# Substitutions in a minibinder against Rpo11

A lone cysteine lay among the leucines and isoleucines of the binding site on DNA-directed RNA polymerase subunit Rpo11 from Archaeoglobales. Target helices formed most of this surface, with further residues supplied by strands and loops.

Target sequence: MEVKIIEYEKDYIRLKIKGEDHTLLNLLQHNLLEDESVVIAKYDIPHPLIDEAELIVRTNGEDPIAVIKRVNERIIAECDEILGSLSS

Starting minibinder, 94 residues: SLEAFRRRLRRVFEEEGFYAGVVLFLMAKAKGELSPREAREIKADLIGLAKDEKRRARRDPAVRERFTRGYQEVSNFPGNLAAMLRAFDEQFGQ

Structure prediction before any mutation:
């Protein structure tokens, strides 16, 4: 997965994401929308045969990178817990 | 109902595998379709199904291949999300 920031402002970010899983991006979008600071979160895959997507996040004033980081960390923790239960 | 979700989880796990079961759980949780108690119960059910498949994998090569693939698919979520966080740190030096 490669991530490039296209636009970044006080309460707004636009990312270009390559090598993404559509399932992962859909999950990320829904988790972002549950966050109290998020006003808009959506992804788009303009060319379905090309592994490239855009994700936008608009917040109510909080740094969008901070919001994305905490949402990602929660999903990671959940997956790690499930996987960790199987390692023994 | 919770019982209906449990039946759906088992069917999805049996027909599509561990990865599909994890996705079903995480999406339902993100959408608020499961209370905290229900999420704990469904997570336990999912882990139980995966543990049972892991046990059967010890004696059946086909089950072992399926379990290994499902485990790898699930592990890709945290790997990809962590890569995104590292890309932010590299681009901004945070």
């Amino acid at each position: 997965m490669e991530v490039k920031i296209i636009e970044y402002e006080k309460d707004y970010i636009r990312l270009k994401i390559k090598g993404e899983d559509h399932t992962l991006l859909n999950l990320l979008q829904h988790n972002l929308l549950e966050d109290e600071s998020v006003v808009i979160a959506k992804y788009d895959i303009p060319h379905p045969l090309i592994d490239e997507a855009e994700l936008i996040v608009r917040t109510n004033g909080e740094d969008p990178i901070a919001v994305i980081k905490r949402v990602n960390e929660r999903i990671i923790a959940e997956c790690d817990e499930i996987l960790g239960s199987l390692s023994s | 109902s919770l019982e209906a979700f449990r039946r759906r989880l088992r069917r999805v796990f049996e027909e599509e595998g561990f990865y599909a079961g994890v996705v079903l759980f995480l999406m339902a949780k993100a959408k608020g379709e499961l209370s905290p108690r229900e999420a704990r119960e469904i997570k336990a059910d999912l882990i139980g199904l995966a543990k049972d498949e892991k046990r059967r994998a010890r004696r059946d090569p086909a089950v072992r291949e399926r379990f290994t693939r499902g485990y790898q698919e699930v592990s890709n979520f945290p790997g990809n999300l962590a890569a995104m966080l590292r890309a932010f740190d590299e681009q901004f030096g945070q």

In the starting design, binder helix 4 ran from target Leu86 past the cysteine, Cys79, to the target's N-terminal strand. Binder helices 2 and 3 met the target around Leu27, His30, Glu78 and Ile82. Every structure and every effect on binding described here came from computation, and none was measured in an experiment. All substitutions were in the binder, and each mutant was built on and compared with the best design so far.

## Mutant 1: p.Leu81Phe + p.Ala87Ile

With p.Leu81Phe + p.Ala87Ile in helix 4, computed binding went up. Binder Phe81 retained the leucine's contacts with target Leu24, Asn72, Ile75 and Ile76 and added a backbone hydrogen bond to Asn72. Binder Ile87 rested against target Val3, which alanine had only grazed. The larger hydrophobic groups probably filled the interface better despite some lost packing elsewhere, though neither could be credited alone. Both were carried forward.

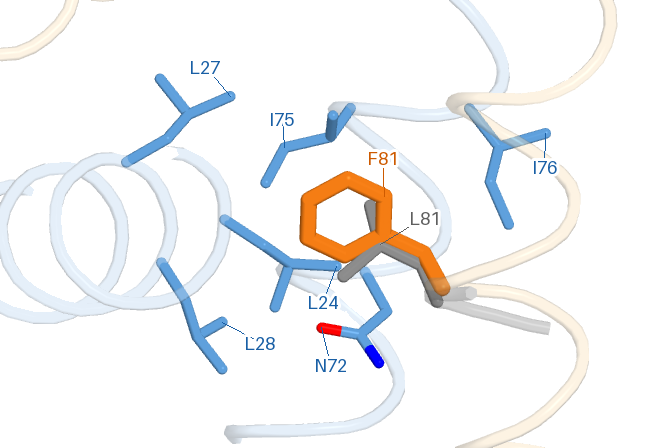
The p.Leu81Phe site, with the old side chain in gray, the new one in orange, and target residues including Leu24, Asn72, Ile75 and Ile76 in blue. Here and below, any dashes link polar atoms that lie close in one sampled model; the text goes by what most predictions agree on, which may be fewer bonds.

## Mutant 2: p.Phe77Tyr + p.Phe88Tyr

The helix 4 pair p.Phe77Tyr + p.Phe88Tyr was predicted to destabilize the complex severely and was dropped. Binder residue 77 lost target Leu24, while binder residue 88 lost target Leu15 and Ile68. Burying a hydroxyl among aliphatic side chains is costly without a hydrogen-bond partner, which may have displaced either ring or both.

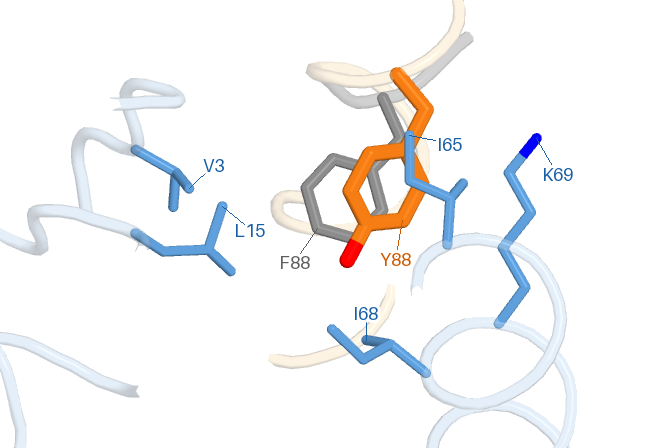
Close-up of p.Phe88Tyr with target Leu15, Ile65, Ile68 and Lys69.

## Mutant 3: p.Ala30Tyr

Introducing p.Ala30Tyr into helix 2 sent computed binding sharply down. Alanine had fitted against target His30 and Asn31, whereas tyrosine met only Asn31. The ring was probably too large for a spot where the two proteins approached closely, and alanine stayed.

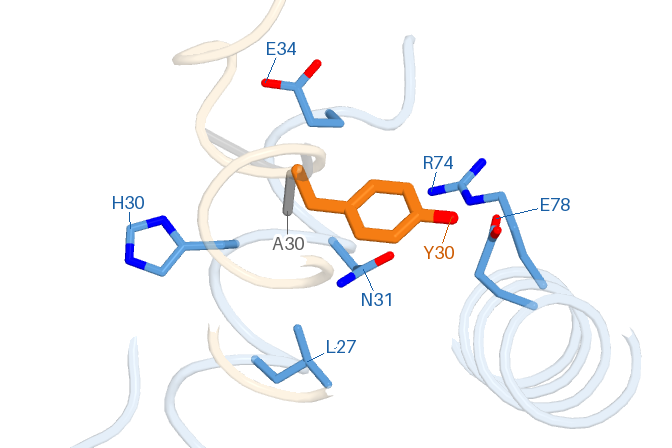
Close-up of p.Ala30Tyr with target His30, Asn31, Glu34 and Arg74.

## Mutant 4: p.Leu26Tyr + p.Ala50Phe

Together, p.Leu26Tyr + p.Ala50Phe, in helices 2 and 3, were predicted to be very harmful. Binder Tyr26 kept target Leu27 and Glu78, reached Cys79 and Ile82, and hydrogen-bonded to the backbone of Glu78 and Cys79. Binder Phe50 touched target Leu86 as alanine had, and binder Phe25 lost target Glu78. The mostly richer contacts did not explain the result, although crowding by either new ring was possible. Neither was kept.

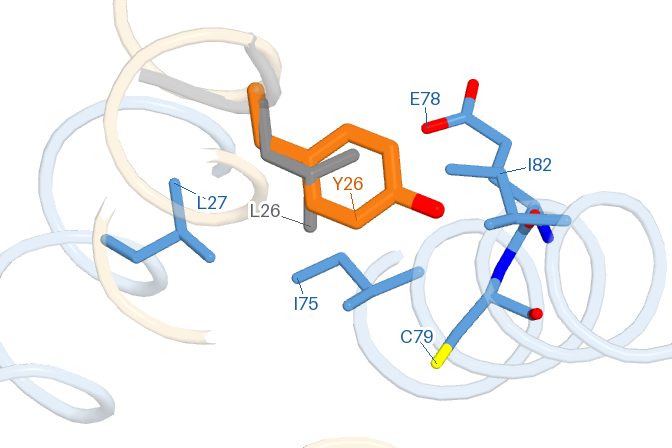
The p.Leu26Tyr site with target Leu27, Glu78, Cys79 and Ile82.

## Mutant 5: p.Ala30Asn

The substitution p.Ala30Asn was predicted to diminish binding greatly and was set aside. Asparagine formed a hydrogen bond to target Asn31 but gave up alanine's contact with target His30, and binder Met27 lost target Asn26. The new bond apparently could not repay the cost of fitting a larger, polar group into this space.

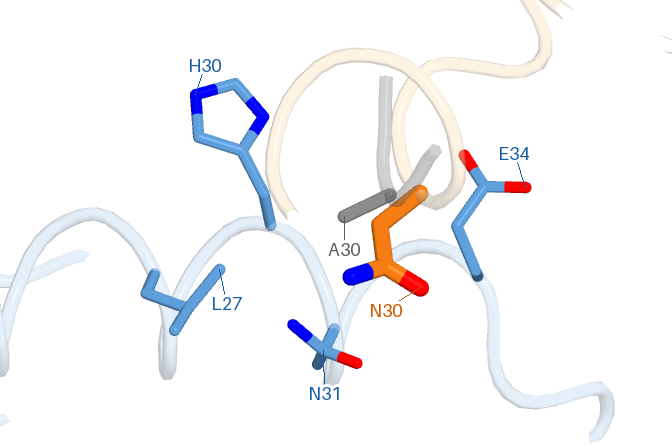
Close-up of p.Ala30Asn with target Leu27, His30, Asn31 and Glu34.

## Mutant 6: p.Val74Met

In helix 4, p.Val74Met was predicted to stabilize the complex. Valine had reached only target Leu83, while methionine spanned both Leu83 and Cys79. Binder Val22 also came into contact with target Ile82. A longer, flexible, nonpolar side chain seemed well suited to covering this hydrophobic stretch of target helix, and Met74 joined the best design so far.

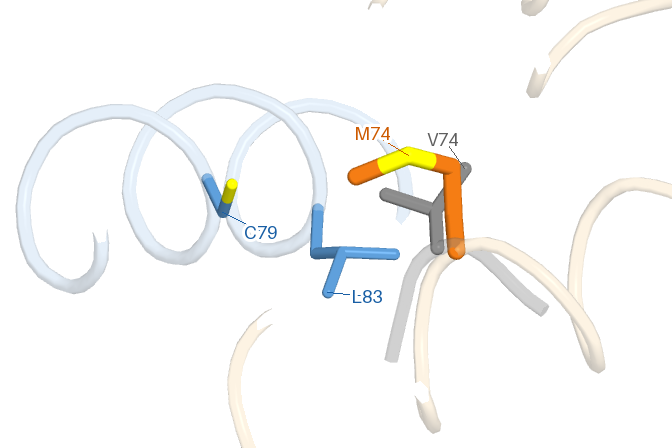
The p.Val74Met site with target Cys79 and Leu83.

## Mutant 7: p.Lys51Thr

Computed binding hardly moved with p.Lys51Thr in helix 3. Lysine had only skimmed target Ser85 and Leu86, and threonine made a similarly faint contact with Leu86. There was apparently little to lose at this edge of the interface. Lysine remained.

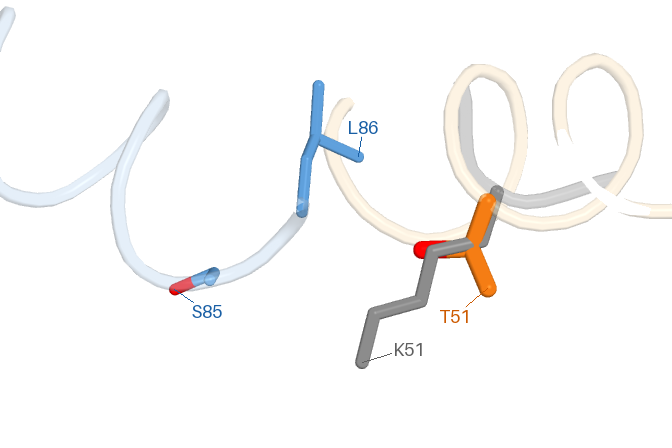
Close-up of p.Lys51Thr with target Ser85 and Leu86.

## Mutant 8: p.Asn80Arg

The helix 4 substitution p.Asn80Arg was predicted to boost binding. Like asparagine, arginine lay against target Glu20 and Leu24, but it also formed salt bridges with Glu20 and Asp21. Pairing a positive charge with this acidic loop likely outweighed the loss of the backbone hydrogen bond between binder Phe81 and target Asn72. The arginine was carried forward.

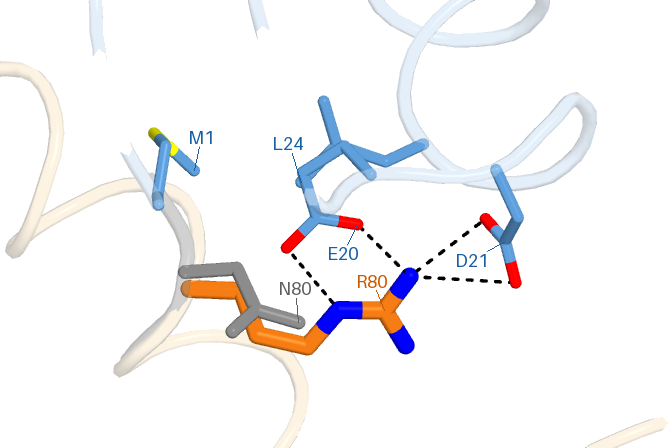
The p.Asn80Arg site with target Met1, Glu20, Asp21 and Leu24.

## Mutant 9: p.Met27Glu

In helix 2, p.Met27Glu was predicted to be harmless, with no clear benefit. Methionine's packing against target Asn26, Leu27 and His30 gave way to a hydrogen bond from glutamate to Asn26. The polar interaction may have roughly offset the lost packing. Methionine was retained.

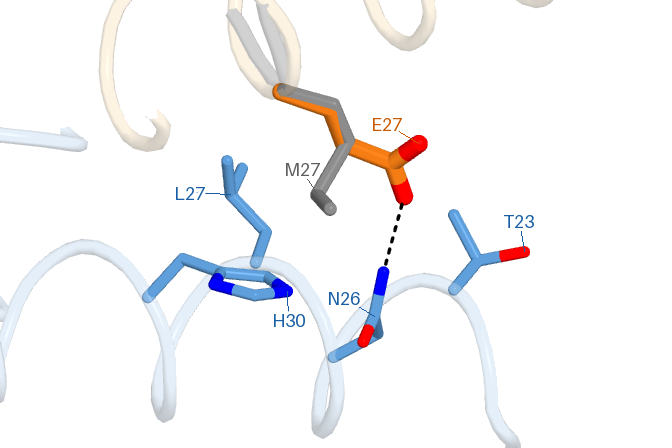
Close-up of p.Met27Glu with target Thr23, Asn26, Leu27 and His30.

## Mutant 10: p.Ala30Leu

Computed binding went down with p.Ala30Leu, which was not kept. Leucine preserved contact with both target His30 and Asn31, perhaps explaining why it cost less than tyrosine or asparagine. All three replacements were larger than alanine and all fared worse, which suggested a size limit across different chemistries.

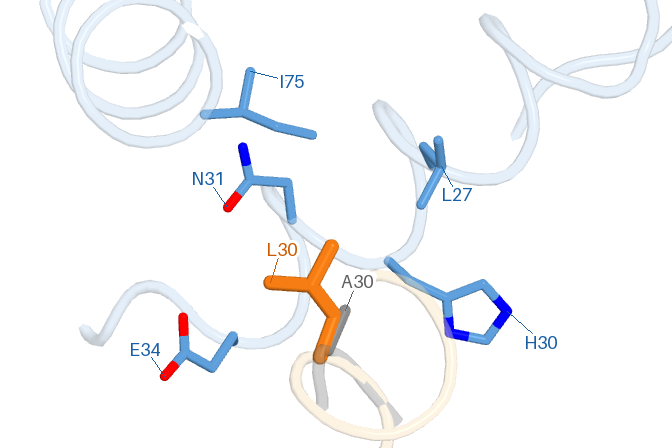
The p.Ala30Leu site with target His30, Asn31, Glu34 and Ile75.

## Mutant 11: p.Val23Arg

The helix 2 substitution p.Val23Arg left computed binding about level. Valine had sat against target Thr23, which arginine scarcely reached. Elsewhere, binder Phe25 gained target Glu78 and binder Phe77 lost target Leu24. Valine's contact appeared dispensable, but the exchange brought no advantage and was not adopted.

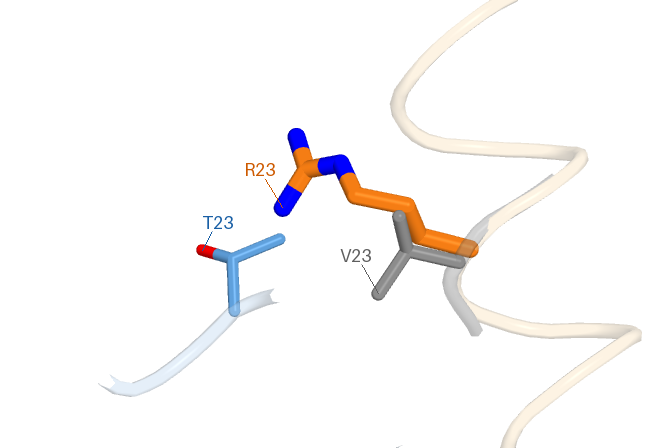
Close-up of p.Val23Arg with target Thr23.

## Mutant 12: p.Pro78Ala

The predicted effect of p.Pro78Ala in helix 4 was neutral. Alanine kept proline's contact with target Cys79 but lost Ile76, which binder Leu85 picked up. Binder Phe67 and Phe81 gained target Leu86 and Leu27, respectively, while binder Phe77 lost Cys79. Alanine usually suits a helix better than proline, yet here the packing seemed merely to redistribute. Proline stayed.

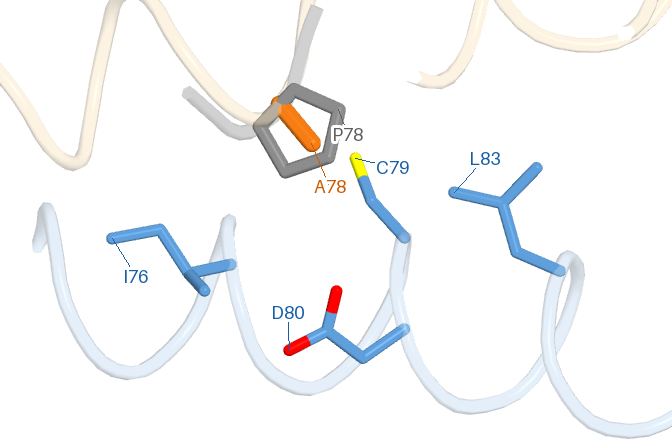
The p.Pro78Ala site with target Ile76, Cys79, Asp80 and Leu83.

## Mutant 13: p.Lys51Leu

With p.Lys51Leu, computed binding was essentially unchanged, and lysine was retained. Leucine settled against target Leu86, where lysine had made only glancing contact. That target residue already had several hydrophobic partners on the binder, so another at the rim may have added little.

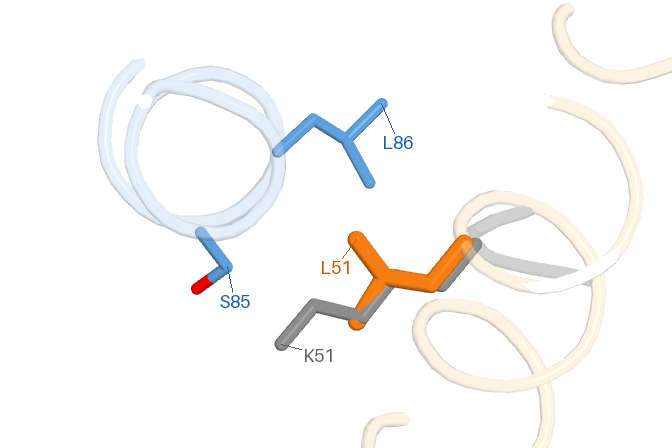
Close-up of p.Lys51Leu with target Ser85 and Leu86.

## Mutant 14: p.Phe81Pro + p.Gln91Met

The helix 4 combination p.Phe81Pro + p.Gln91Met was predicted neither to boost nor to diminish binding appreciably. Binder Pro81 held target Leu24, Asn72 and Ile76 but lost Ile75. Binder Met91 lay against target Val3 and Ile5, whereas glutamine had only brushed Val3. A gain on the strand could have masked a cost from proline, but the effects were not separated. Neither was adopted.

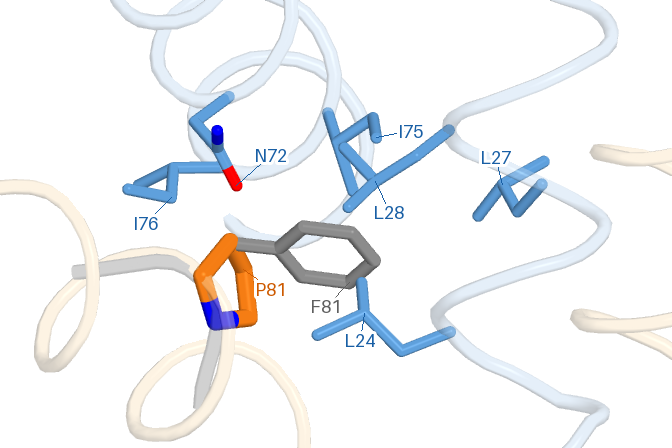
The p.Phe81Pro site with target Leu24, Asn72, Ile75 and Ile76.

## Mutant 15: p.Ile47Val + p.Phe88Ile

Computed binding held steady with p.Ile47Val + p.Phe88Ile, and the pair was left behind. In binder helix 3, Val47 touched target Ser85 just as isoleucine had. Binder Ile88 kept target Ile65 and gained Val3 but lost Leu15, Ile68 and Lys69. Binder Leu85 took up target Ile68, suggesting that neighbors could compensate for a smaller nonpolar side chain.

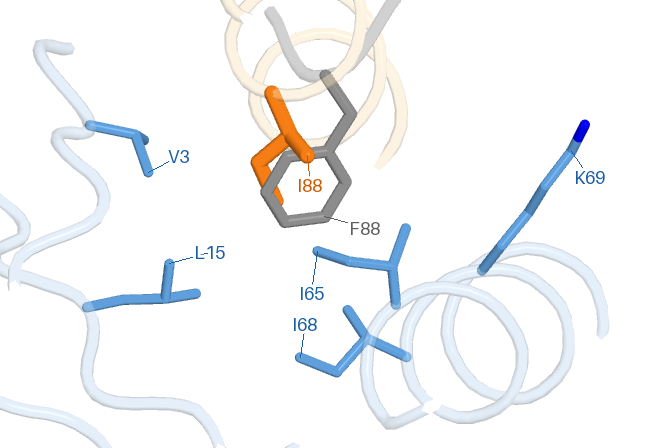
Close-up of p.Phe88Ile with target Val3, Leu15, Ile65 and Ile68.

## Mutant 16: p.Phe18Met + p.Ala87-site p.Ile87Phe

Combining p.Phe18Met + p.Ile87Phe made little difference to computed binding. In binder helix 2, Met18 kept target Leu86 but lost Ile82. Binder Phe87 stayed on target Val3 and exchanged Met1 for Lys4 and Ile5, while binder Phe92 gained target Tyr8 and Ile65. Both positions remained hydrophobic, and gains and losses may have balanced. The pair was not kept.

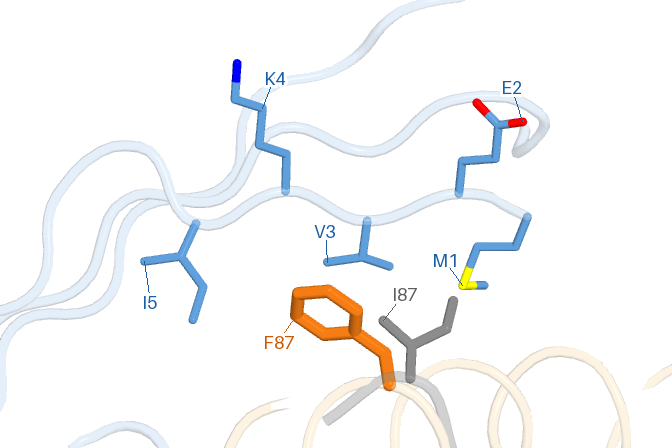
The p.Ile87Phe site with target Met1, Val3, Lys4 and Ile5.

## Mutant 17: p.Phe77Ser

On its own, p.Phe77Ser was predicted to destabilize the complex strongly. The phenylalanine ring had bridged two target helices, touching Thr23, Leu24 and Leu27 on one and Cys79 on the other. Serine made no lasting contact and probably left a hydrophobic hollow unfilled, even though binder Tyr19 and Phe81 picked up target Thr23 and Leu27. Phenylalanine was retained.

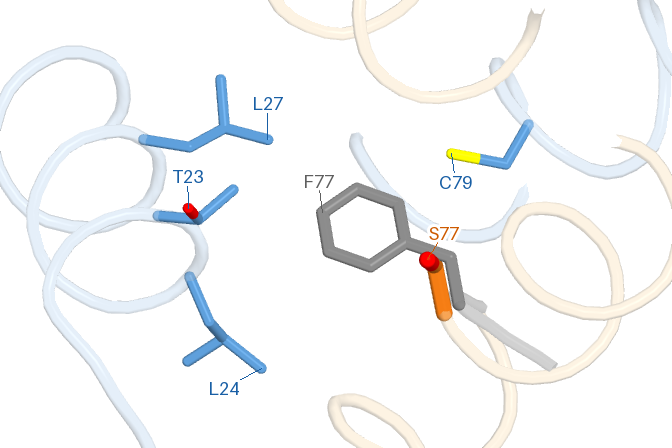
Close-up of p.Phe77Ser with target Thr23, Leu24, Leu27 and Cys79.

## Mutant 18: p.Pro78Ala + p.Asp89Glu

The pair p.Pro78Ala + p.Asp89Glu was predicted to be harmless but no improvement, and was not carried forward. Binder Ala78 again kept target Cys79 and lost Ile76. Farther along helix 4, binder Glu89 failed to maintain aspartate's salt bridge with target Lys69. Since p.Pro78Ala alone had been neutral, that bridge probably contributed little.

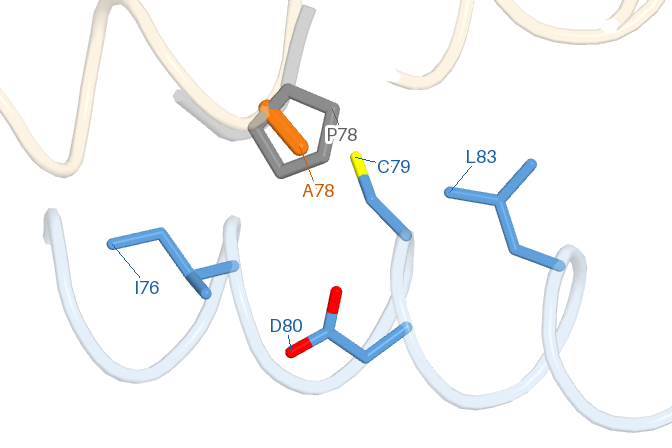
Close-up of p.Pro78Ala with target Ile76, Cys79, Asp80 and Leu83.

## Mutant 19: p.Met27Glu + p.Arg80Asp

Computed binding went down steeply with p.Met27Glu + p.Arg80Asp, and both were discarded. Binder Glu27 again traded packing for a hydrogen bond to target Asn26. Binder Asp80 lost arginine's salt bridges to target Glu20 and Asp21 and placed a negative charge beside Glu20. Because p.Met27Glu alone had been neutral, the charge reversal was the likely cause.

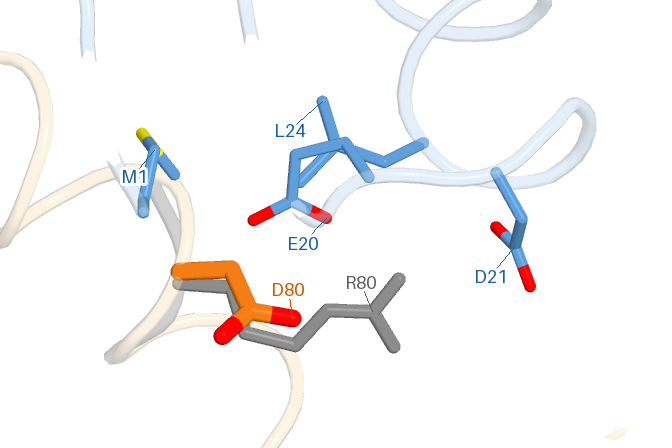
The p.Arg80Asp site with target Met1, Glu20, Asp21 and Leu24.

## The resulting design

Mutant 8 was the best design overall. It carried p.Val74Met + p.Asn80Arg + p.Leu81Phe + p.Ala87Ile, its interface was modelled with confidence, and its computed binding was far above that of the start.

Final sequence: SLEAFRRRLRRVFEEEGFYAGVVLFLMAKAKGELSPREAREIKADLIGLAKDEKRRARRDPAVRERFTRGYQEMSNFPGRFAAMLRIFDEQFGQ

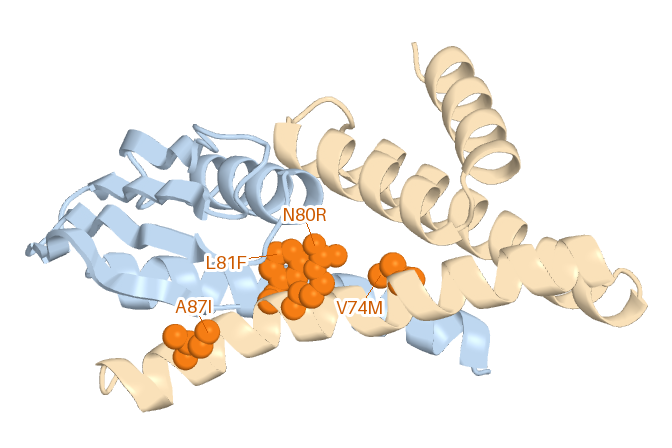
The whole final complex, with the target in pale blue, the binder in pale orange and the side chains that differ from the start as orange spheres.

## What Rpo11 wanted from a binder

The predictions favored a long hydrophobic face on binder helix 4, with Phe77 bridging the target helices and Met74 covering target Cys79 and Leu83. Binder Phe81 and Ile87, favored as a pair, extended that face over target Ile75, Ile76 and Val3. At binder position 80, the preference was for a positive arginine facing target Glu20 and Asp21. On helix 2, the small Ala30 was favored opposite target His30 and Asn31.

Binder positions 23, 27, 51, 78 and 89 tolerated the replacements tried. Binder Lys29 and Lys43 formed modelled salt bridges with target Glu78, but neither was varied, so their worth remained unknown.

The predictions disfavored a larger side chain at binder position 30, a small polar one at 77 and, by inference, an acid at 80. They also went against tyrosines at 77 and 88 together, and aromatic rings at 26 and 50 together. Added hydrogen bonds did not by themselves raise computed binding, which was best served by nonpolar side chains sized to the available space and a complementary charge beside the acidic loop.